Interviewer: How does a small helical protein hold a surface that mixes charged, polar and oily side chains? That is the problem at this site on the DHFR domain of Plasmodium chabaudi bifunctional dihydrofolate reductase-thymidylate synthase.

The target is: DIYAICACCKVLNSNEKAGCFSNKTFKGLGNEGGLPWKCNSVDMKHFSSVTSYVNETNYMRLKWKRDRYMEKNNVKLNTDGIPSVDKLQNIVVMGKASWESIPSKFKPLQNRINIILSRTLKKEDLAKEYNNVIIINSVDDLFPILKCIKYYKCFIIGGASVYKEFLDRNLIKKIYFTRINNAYTCDVLFPDINEDLFKITSISDVYSSNNTTLDFVIYSK

The starting 91-residue minibinder is: SLSAAERAAKFARNVRELLAEMEESEADDILDFLIPKSRKELKAAGGDELSRQYLKLQISLLSEVKASGKTSQKAVADAAEKAIDFFEKNQ

Here is the predicted structure of the unmutated complex.
Amino acid sequence: DIYAICACCKVLNSNEKAGCFSNKTFKGLGNEGGLPWKCNSVDMKHFSSVTSYVNETNYMRLKWKRDRYMEKNNVKLNTDGIPSVDKLQNIVVMGKASWESIPSKFKPLQNRINIILSRTLKKEDLAKEYNNVIIINSVDDLFPILKCIKYYKCFIIGGASVYKEFLDRNLIKKIYFTRINNAYTCDVLFPDINEDLFKITSISDVYSSNNTTLDFVIYSK
Amino acid sequence: SLSAAERAAKFARNVRELLAEMEESEADDILDFLIPKSRKELKAAGGDELSRQYLKLQISLLSEVKASGKTSQKAVADAAEKAIDFFEKNQ
């Protein structure tokens, strides 16, 4: 199963009516290569918690299902170029622009297997300190990796084109969606969520940070 | 390092997540795999008492689910309280 996690704000627009608070109003993902809002420590902590959480017992269930699928379908493993991973961790998948937007002191995202999806980036283009980061050139290249390495869950963490491709292919089981309850200038939007497929199944309490409120929503199929 | 309360909350969350994600059609097969595997790990843990107590609580809850087809929120809460007591004594 593959998951998405994102944070979106309301979009500041000269044509928007004041006070519109439908779920579809939270679409602002980026502006000028960064977040539309100032750093929000509550959302950053939530992102780290969700993408770092592992459940060893539930992993045994997931491994049981994965092993039975591979056995039933006679899947043969090819581990060439795939690093050995002994510690149970989640996978985070991101586009090149999202990778470049991470401050260098937080690269790679700690305690998670980092995968960059880029049609053009090659391993030799990465600095040597990032030699454990995996590069794939297409979404289809992800699936052999998921069969070959030990992992708990796989999270798509952006940007917009990566979210759109996984959503359009119906590959996302749940969306961990942070609603930043303020309006900002945005030039990157989160793709439309098909609400015939995805329903909100969880809404958190409201939190405050940096003079804005936010909550955490889960969309599930 | 996590406090005893934080460890117990993680145990309860882990059990709740497993039960929420375990599909009814697969539950018997999954539990027939998980329970013996957990017992084998309990034997292999040897003298590591923290791992042994975690596995004993896990086996007890999984066995209850297999026997009844579900477990109550009270049973999960009671197991979490036992885990708090255990982890506080064995920090």

Designer: Every structure and binding outcome here is computed from a modelled interface, not measured. Each candidate is compared with its parent, the best design so far.

Interviewer: Would F33E+Q58L mature affinity?

Designer: No, predicted affinity erodes. In binder helix 2, Phe33 rests against target Met60 and Trp64, whereas glutamate only grazes the surface. In helix 3, Leu58 loses glutamine's hydrogen bond to target Thr57. Either loss could be responsible.

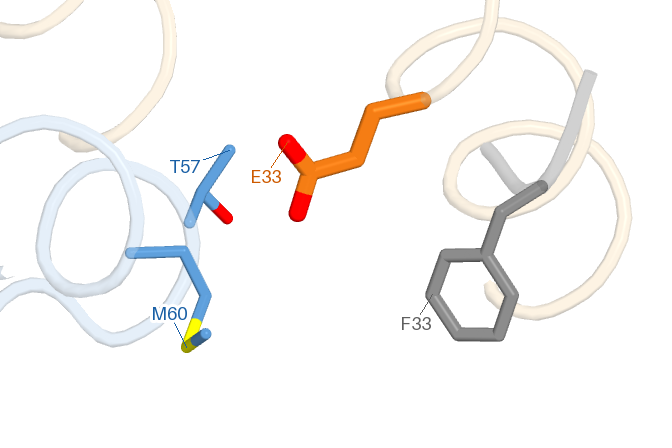
F33E near target Thr57 and Met60, with the old binder overlaid on the new pose, the old side chain gray, the new orange and target residues blue. In every panel, a dashed line is a polar contact in that particular model; a bond that most other predictions lack is treated as absent in the text.

Interviewer: Is E21Q a stronger or weaker candidate?

Designer: Far weaker, the prediction suggests. Glu21 in binder helix 1 hydrogen-bonds to target Asn58 and forms salt bridges with Arg61 and Lys153. With glutamine, no reliable pose emerges, so the cause stays uncertain.

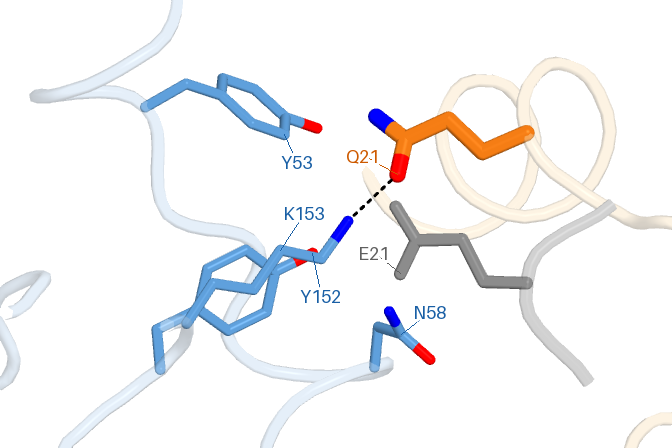
E21Q, overlaid near target Tyr53, Asn58, Tyr152 and Lys153.

Interviewer: How does E17S look for binding?

Designer: Poor; predicted binding deteriorates sharply. Glu17 in binder helix 1 hydrogen-bonds to target Tyr53, Asn55 and Tyr152 and pairs with Lys153. Serine is presumably too short for that network, and the binder cannot be placed confidently.

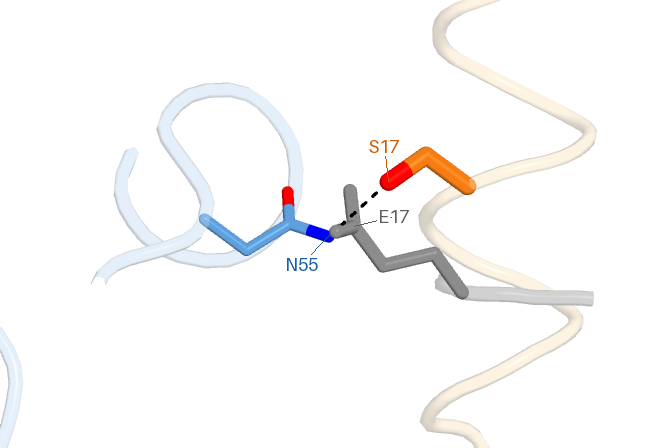
E17S, overlaid near target Asn55.

Interviewer: Does N14E+P36M weaken or strengthen the grip?

Designer: It strengthens the predicted grip, and both replacements carry forward. In binder helix 1, Asn14 bonds to target Tyr53 and Asn55. The longer glutamate gives up Tyr53, keeps Asn55 and hydrogen-bonds to Thr57's side chain and backbone. Position 36 in helix 2 has no stable contact before or after, so Glu14 seems the likelier contributor, though it is not tested alone.

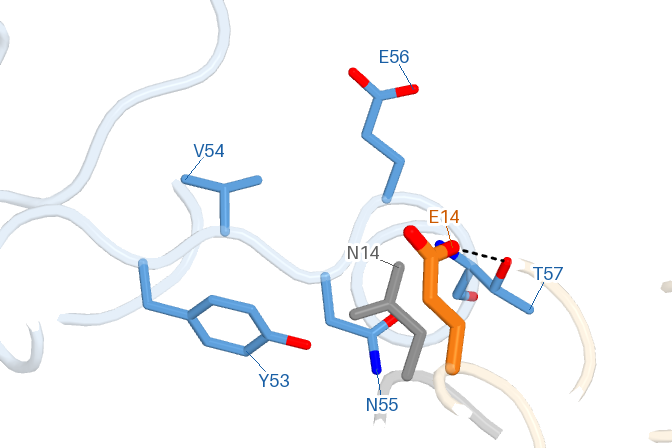
N14E beside target residues Tyr53 through Thr57.

Interviewer: With E21L, is binding tightened or loosened?

Designer: Neither, by the prediction, so the parent stays. Leucine trades glutamate's polar links for packing against target Asn55. The pose shifts, and new salt bridges from binder Glu23 and Glu26 to target Lys174 and Lys173 may compensate. This parent apparently manages without a charge at position 21.

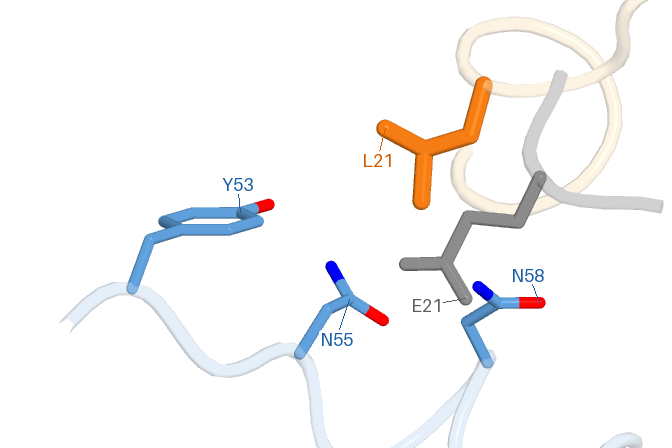
E21L, overlaid near target Tyr53, Asn55 and Asn58.

Interviewer: True or false: M22D+L34F changes binding very little.

Designer: False; predicted binding deteriorates greatly. In a binder loop, Asp22 replaces methionine's packing against target Arg61 with a salt bridge and bonds to Asn58. But Phe34 in helix 2 loses leucine's contact with target Met60, the pose shifts, and binder Glu14 loses contacts with target Asn55. New polar links need not repay such disruption.

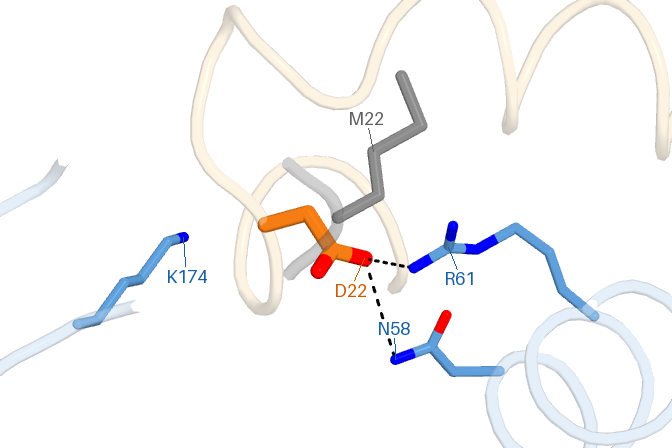
M22D, overlaid near target Asn58, Arg61 and Lys174.

Interviewer: Would V15S count as affinity-maturing?

Designer: Yes, predicted affinity rises slightly, and Ser15 is kept. Both side chains only brush target Thr57 from helix 1, so the benefit is probably indirect. The pose shifts, bringing binder Lys10 into a salt bridge with target Glu56 and binder Glu14 onto that residue's backbone.

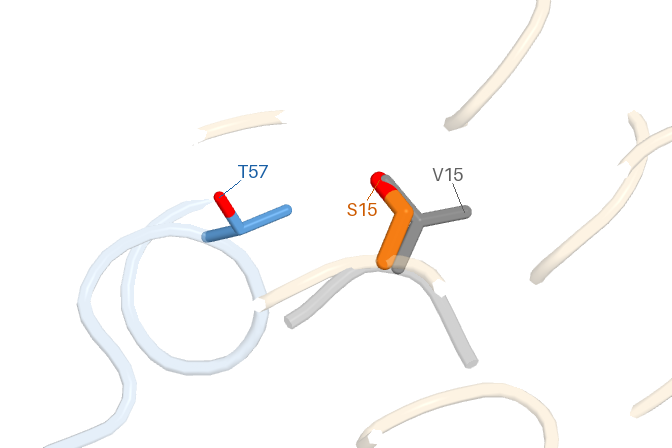
V15S near target Thr57.

Interviewer: Would F11Y+D28P+K37Y make a stronger or weaker candidate?

Designer: Slightly stronger, as modelled, and it becomes the parent. In binder helix 1, Tyr11 lies against target Thr57 as phenylalanine does. In helix 2, position 28 makes no lasting contact either way, while Tyr37 settles against target Met60, which lysine hardly reaches. Aromatic rings generally suit methionine's nonpolar side chain.

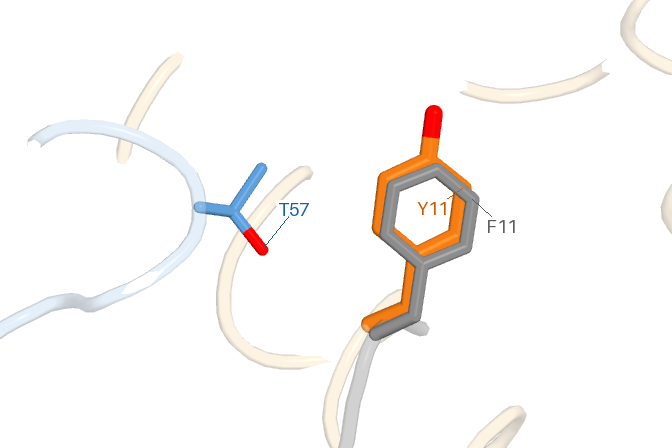
F11Y beside target Thr57.

Interviewer: How does E17V+D32H+F33W look?

Designer: Probably poor; predicted binding seems to deteriorate. In binder helix 2, His32 still meets target Trp64, and Trp33 keeps phenylalanine's partners. Binder Val17 touches target Tyr53 but cannot make glutamate's hydrogen bonds to it and Asn55, a plausible cost.

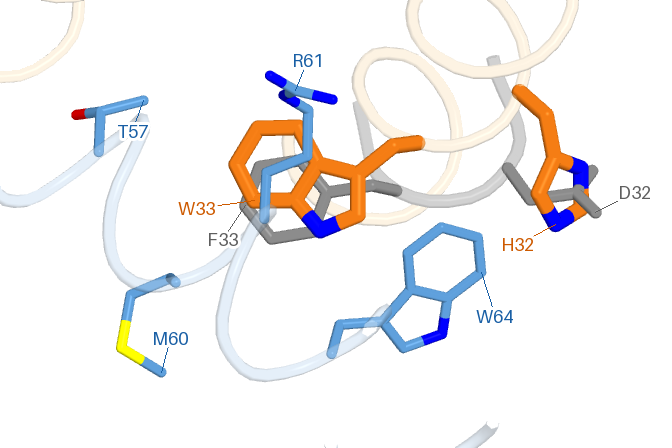
F33W+D32H near target Thr57, Met60, Arg61 and Trp64.

Interviewer: Does Y37K strengthen or weaken the hold?

Designer: It weakens the predicted hold. Restoring lysine gives up most of the contact with target Met60, and binder Glu17 loses its hydrogen bonds too. This single reversal supports Tyr37 as a useful part of the earlier triple replacement.

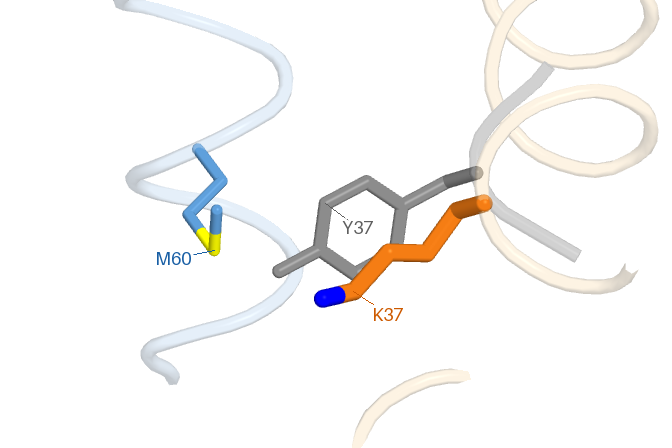
Y37K near target Met60.

Interviewer: Does E26W+F33D tighten or loosen binding?

Designer: It loosens it greatly in the model. In binder helix 2, Glu26 loses salt bridges to target Arg61 and Lys173, and Phe33's packing across target Thr57, Met60, Arg61 and Trp64 disappears. The binder docks differently, with Trp26 against target Ser49 and Tyr53, and Asp33 bonding to target Tyr53, Asn55 and Asn58.

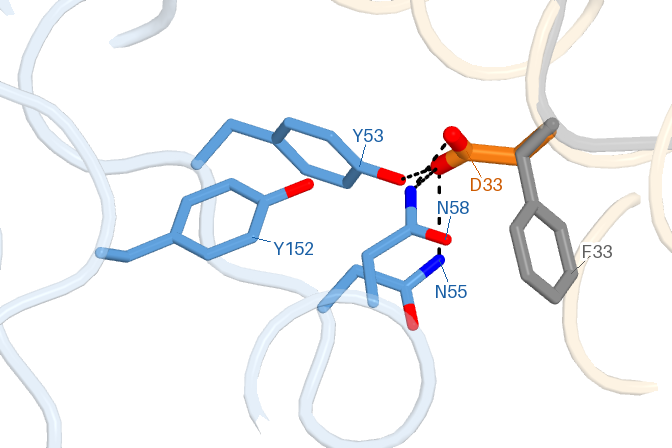
F33D, overlaid near target Tyr53, Asn55, Asn58 and Tyr152.

Interviewer: True or false: E14N+Y37V makes little difference.

Designer: False; computed binding falls steeply. Binder Asn14 holds target Asn55 but loses glutamate's bonds to Glu56 and Thr57, while binder Val37 leaves target Met60. Both side chains may simply be too short, and the pose shifts.

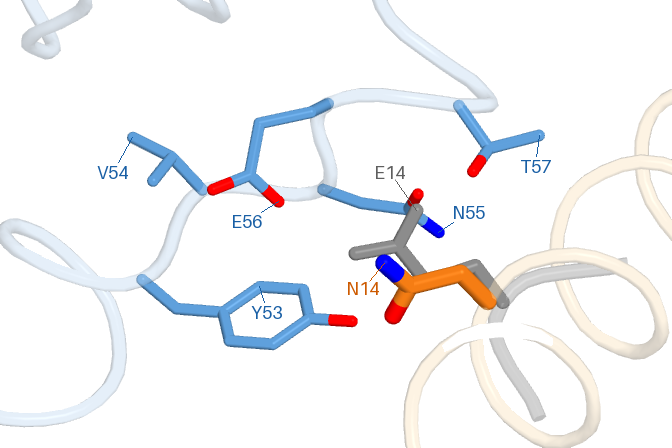
E14N beside target residues Tyr53 through Thr57.

Interviewer: Is F33V an affinity-maturing replacement?

Designer: No, it erodes predicted affinity. Valine keeps target Met60 but loses Thr57, Arg61 and Trp64. Being hydrophobic is apparently insufficient here without the ring's breadth.

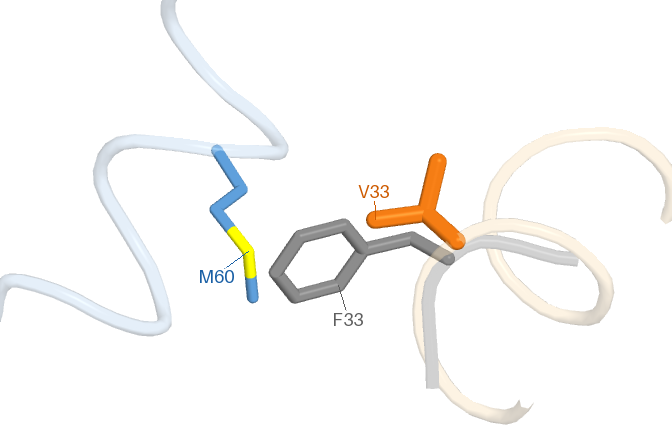
F33V, overlaid near target Met60.

Interviewer: Is E17F+E26Q+D32L stronger or weaker?

Designer: Weaker, according to the model. Binder Phe17 loses the hydrogen bonds to target Tyr53 and Asn55, neutral Gln26 cannot form glutamate's salt bridges, and Leu32 only skims target Trp64. Their separate costs are unknown.

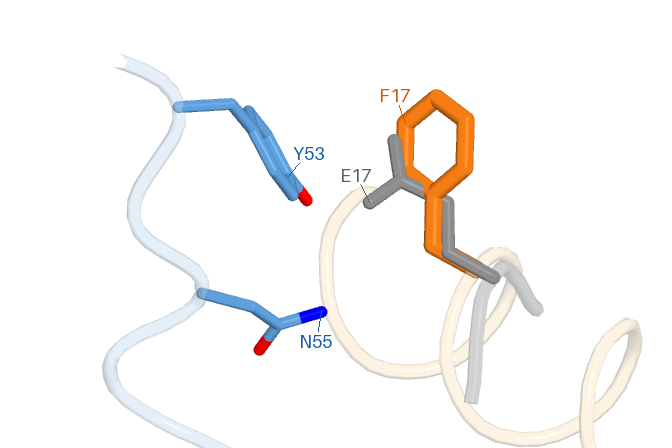
E17F near target Tyr53 and Asn55.

Interviewer: How does L18Y look for binding?

Designer: Poor; predicted binding declines. In binder helix 1, tyrosine keeps leucine's contacts with target Asn58 and Arg61 and adds Thr57, which binder Phe33 loses. The larger side chain may compete for that space.

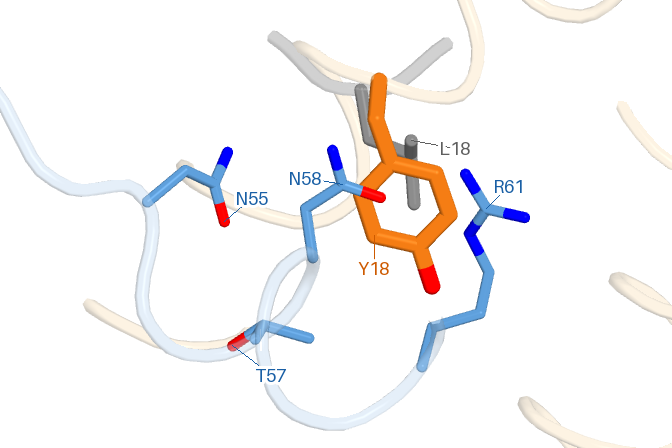
L18Y among target Asn55, Thr57, Asn58 and Arg61.

Interviewer: Does K10V weaken or strengthen the grip?

Designer: It weakens the modelled grip. Lys10 in binder helix 1 pairs with target Glu56, whereas short, uncharged valine finds no stable partner. Losing that salt bridge is the likely cause.

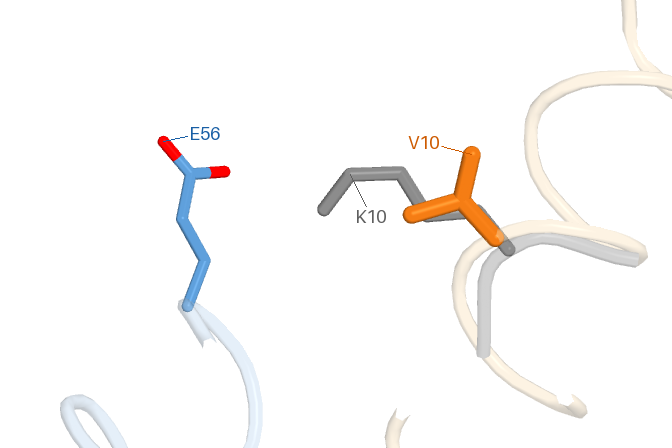
K10V near target Glu56.

Interviewer: With E17F+I30Q, is binding tightened or loosened?

Designer: Much loosened, by the prediction. Binder Phe17 again forfeits glutamate's hydrogen bonds. In helix 2, Gln30 swaps isoleucine's packing against target Arg61 for a hydrogen bond, and binder Leu18 and Glu26 lose their links to that arginine. Arginine's hydrocarbon stem may prefer a nonpolar neighbor.

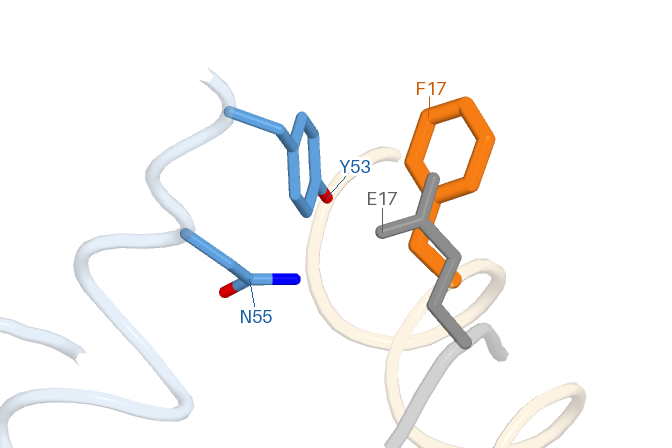
E17F beside target Tyr53 and Asn55.

Interviewer: True or false: Y11F+E17S leaves binding essentially unchanged.

Designer: False, though predicted binding slips only slightly. Binder Phe11 keeps tyrosine's contact with target Thr57, while Ser17 scarcely reaches target Tyr53 and Asn55. This costs much less than E17S does in the starting design, perhaps because binder Glu14 and Lys10 now help secure helix 1.

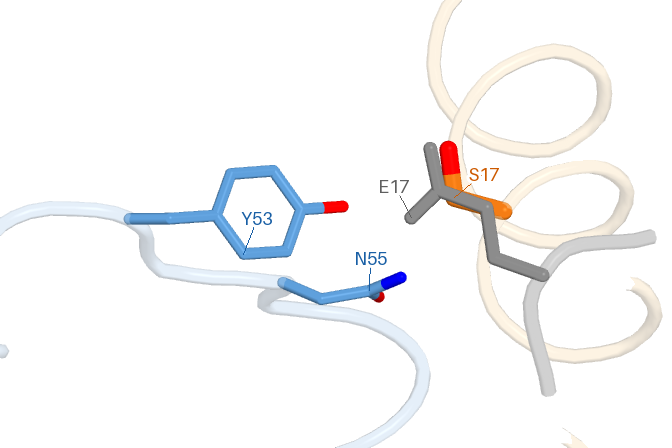
E17S near target Tyr53 and Asn55.

Interviewer: Which design comes out best?

Designer: The one carrying F11Y+N14E+V15S+D28P+P36M+K37Y. It has a confidently modelled interface and is predicted to bind far better than the start.

Its sequence is: SLSAAERAAKYARESRELLAEMEESEAPDILDFLIMYSRKELKAAGGDELSRQYLKLQISLLSEVKASGKTSQKAVADAAEKAIDFFEKNQ

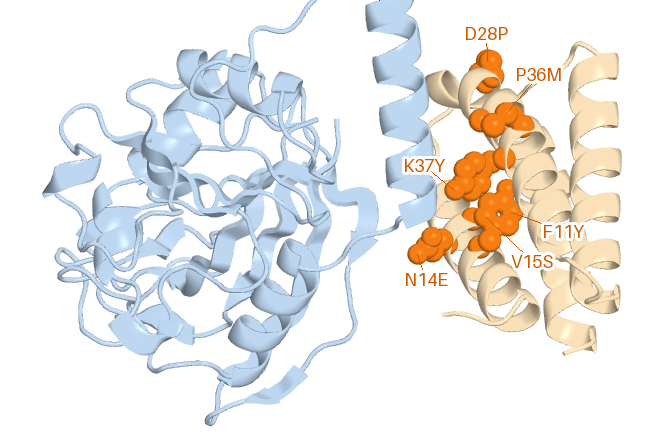
The final complex, with the target pale blue, the binder pale orange and side chains that differ from the start as orange spheres.

Interviewer: What does this target want from a binder?

Designer: The predictions favor long polar side chains on helix 1, facing the target stretch from Tyr53 to Thr57. Binder Lys10 supplies a positive charge for target Glu56, Glu14 bonds along target Asn55 to Thr57, and Glu17 bonds to target Tyr53 and Asn55. Serine at binder position 15 helps slightly.

Against the target helix, they favor aromatic and aliphatic packing: binder Phe33 across target Thr57, Met60, Arg61 and Trp64, Tyr37 on target Met60, and Leu18 and Ile30 against target Arg61, whose charge binder Glu26 complements.

They disfavor shrinking binder Phe33, swapping Leu18 for tyrosine, or removing Lys10's charge or Tyr37's ring. Candidates with an acid at binder position 33 or without Glu17 also tend to fare worse, and new hydrogen bonds offer no assured gain when existing packing is lost.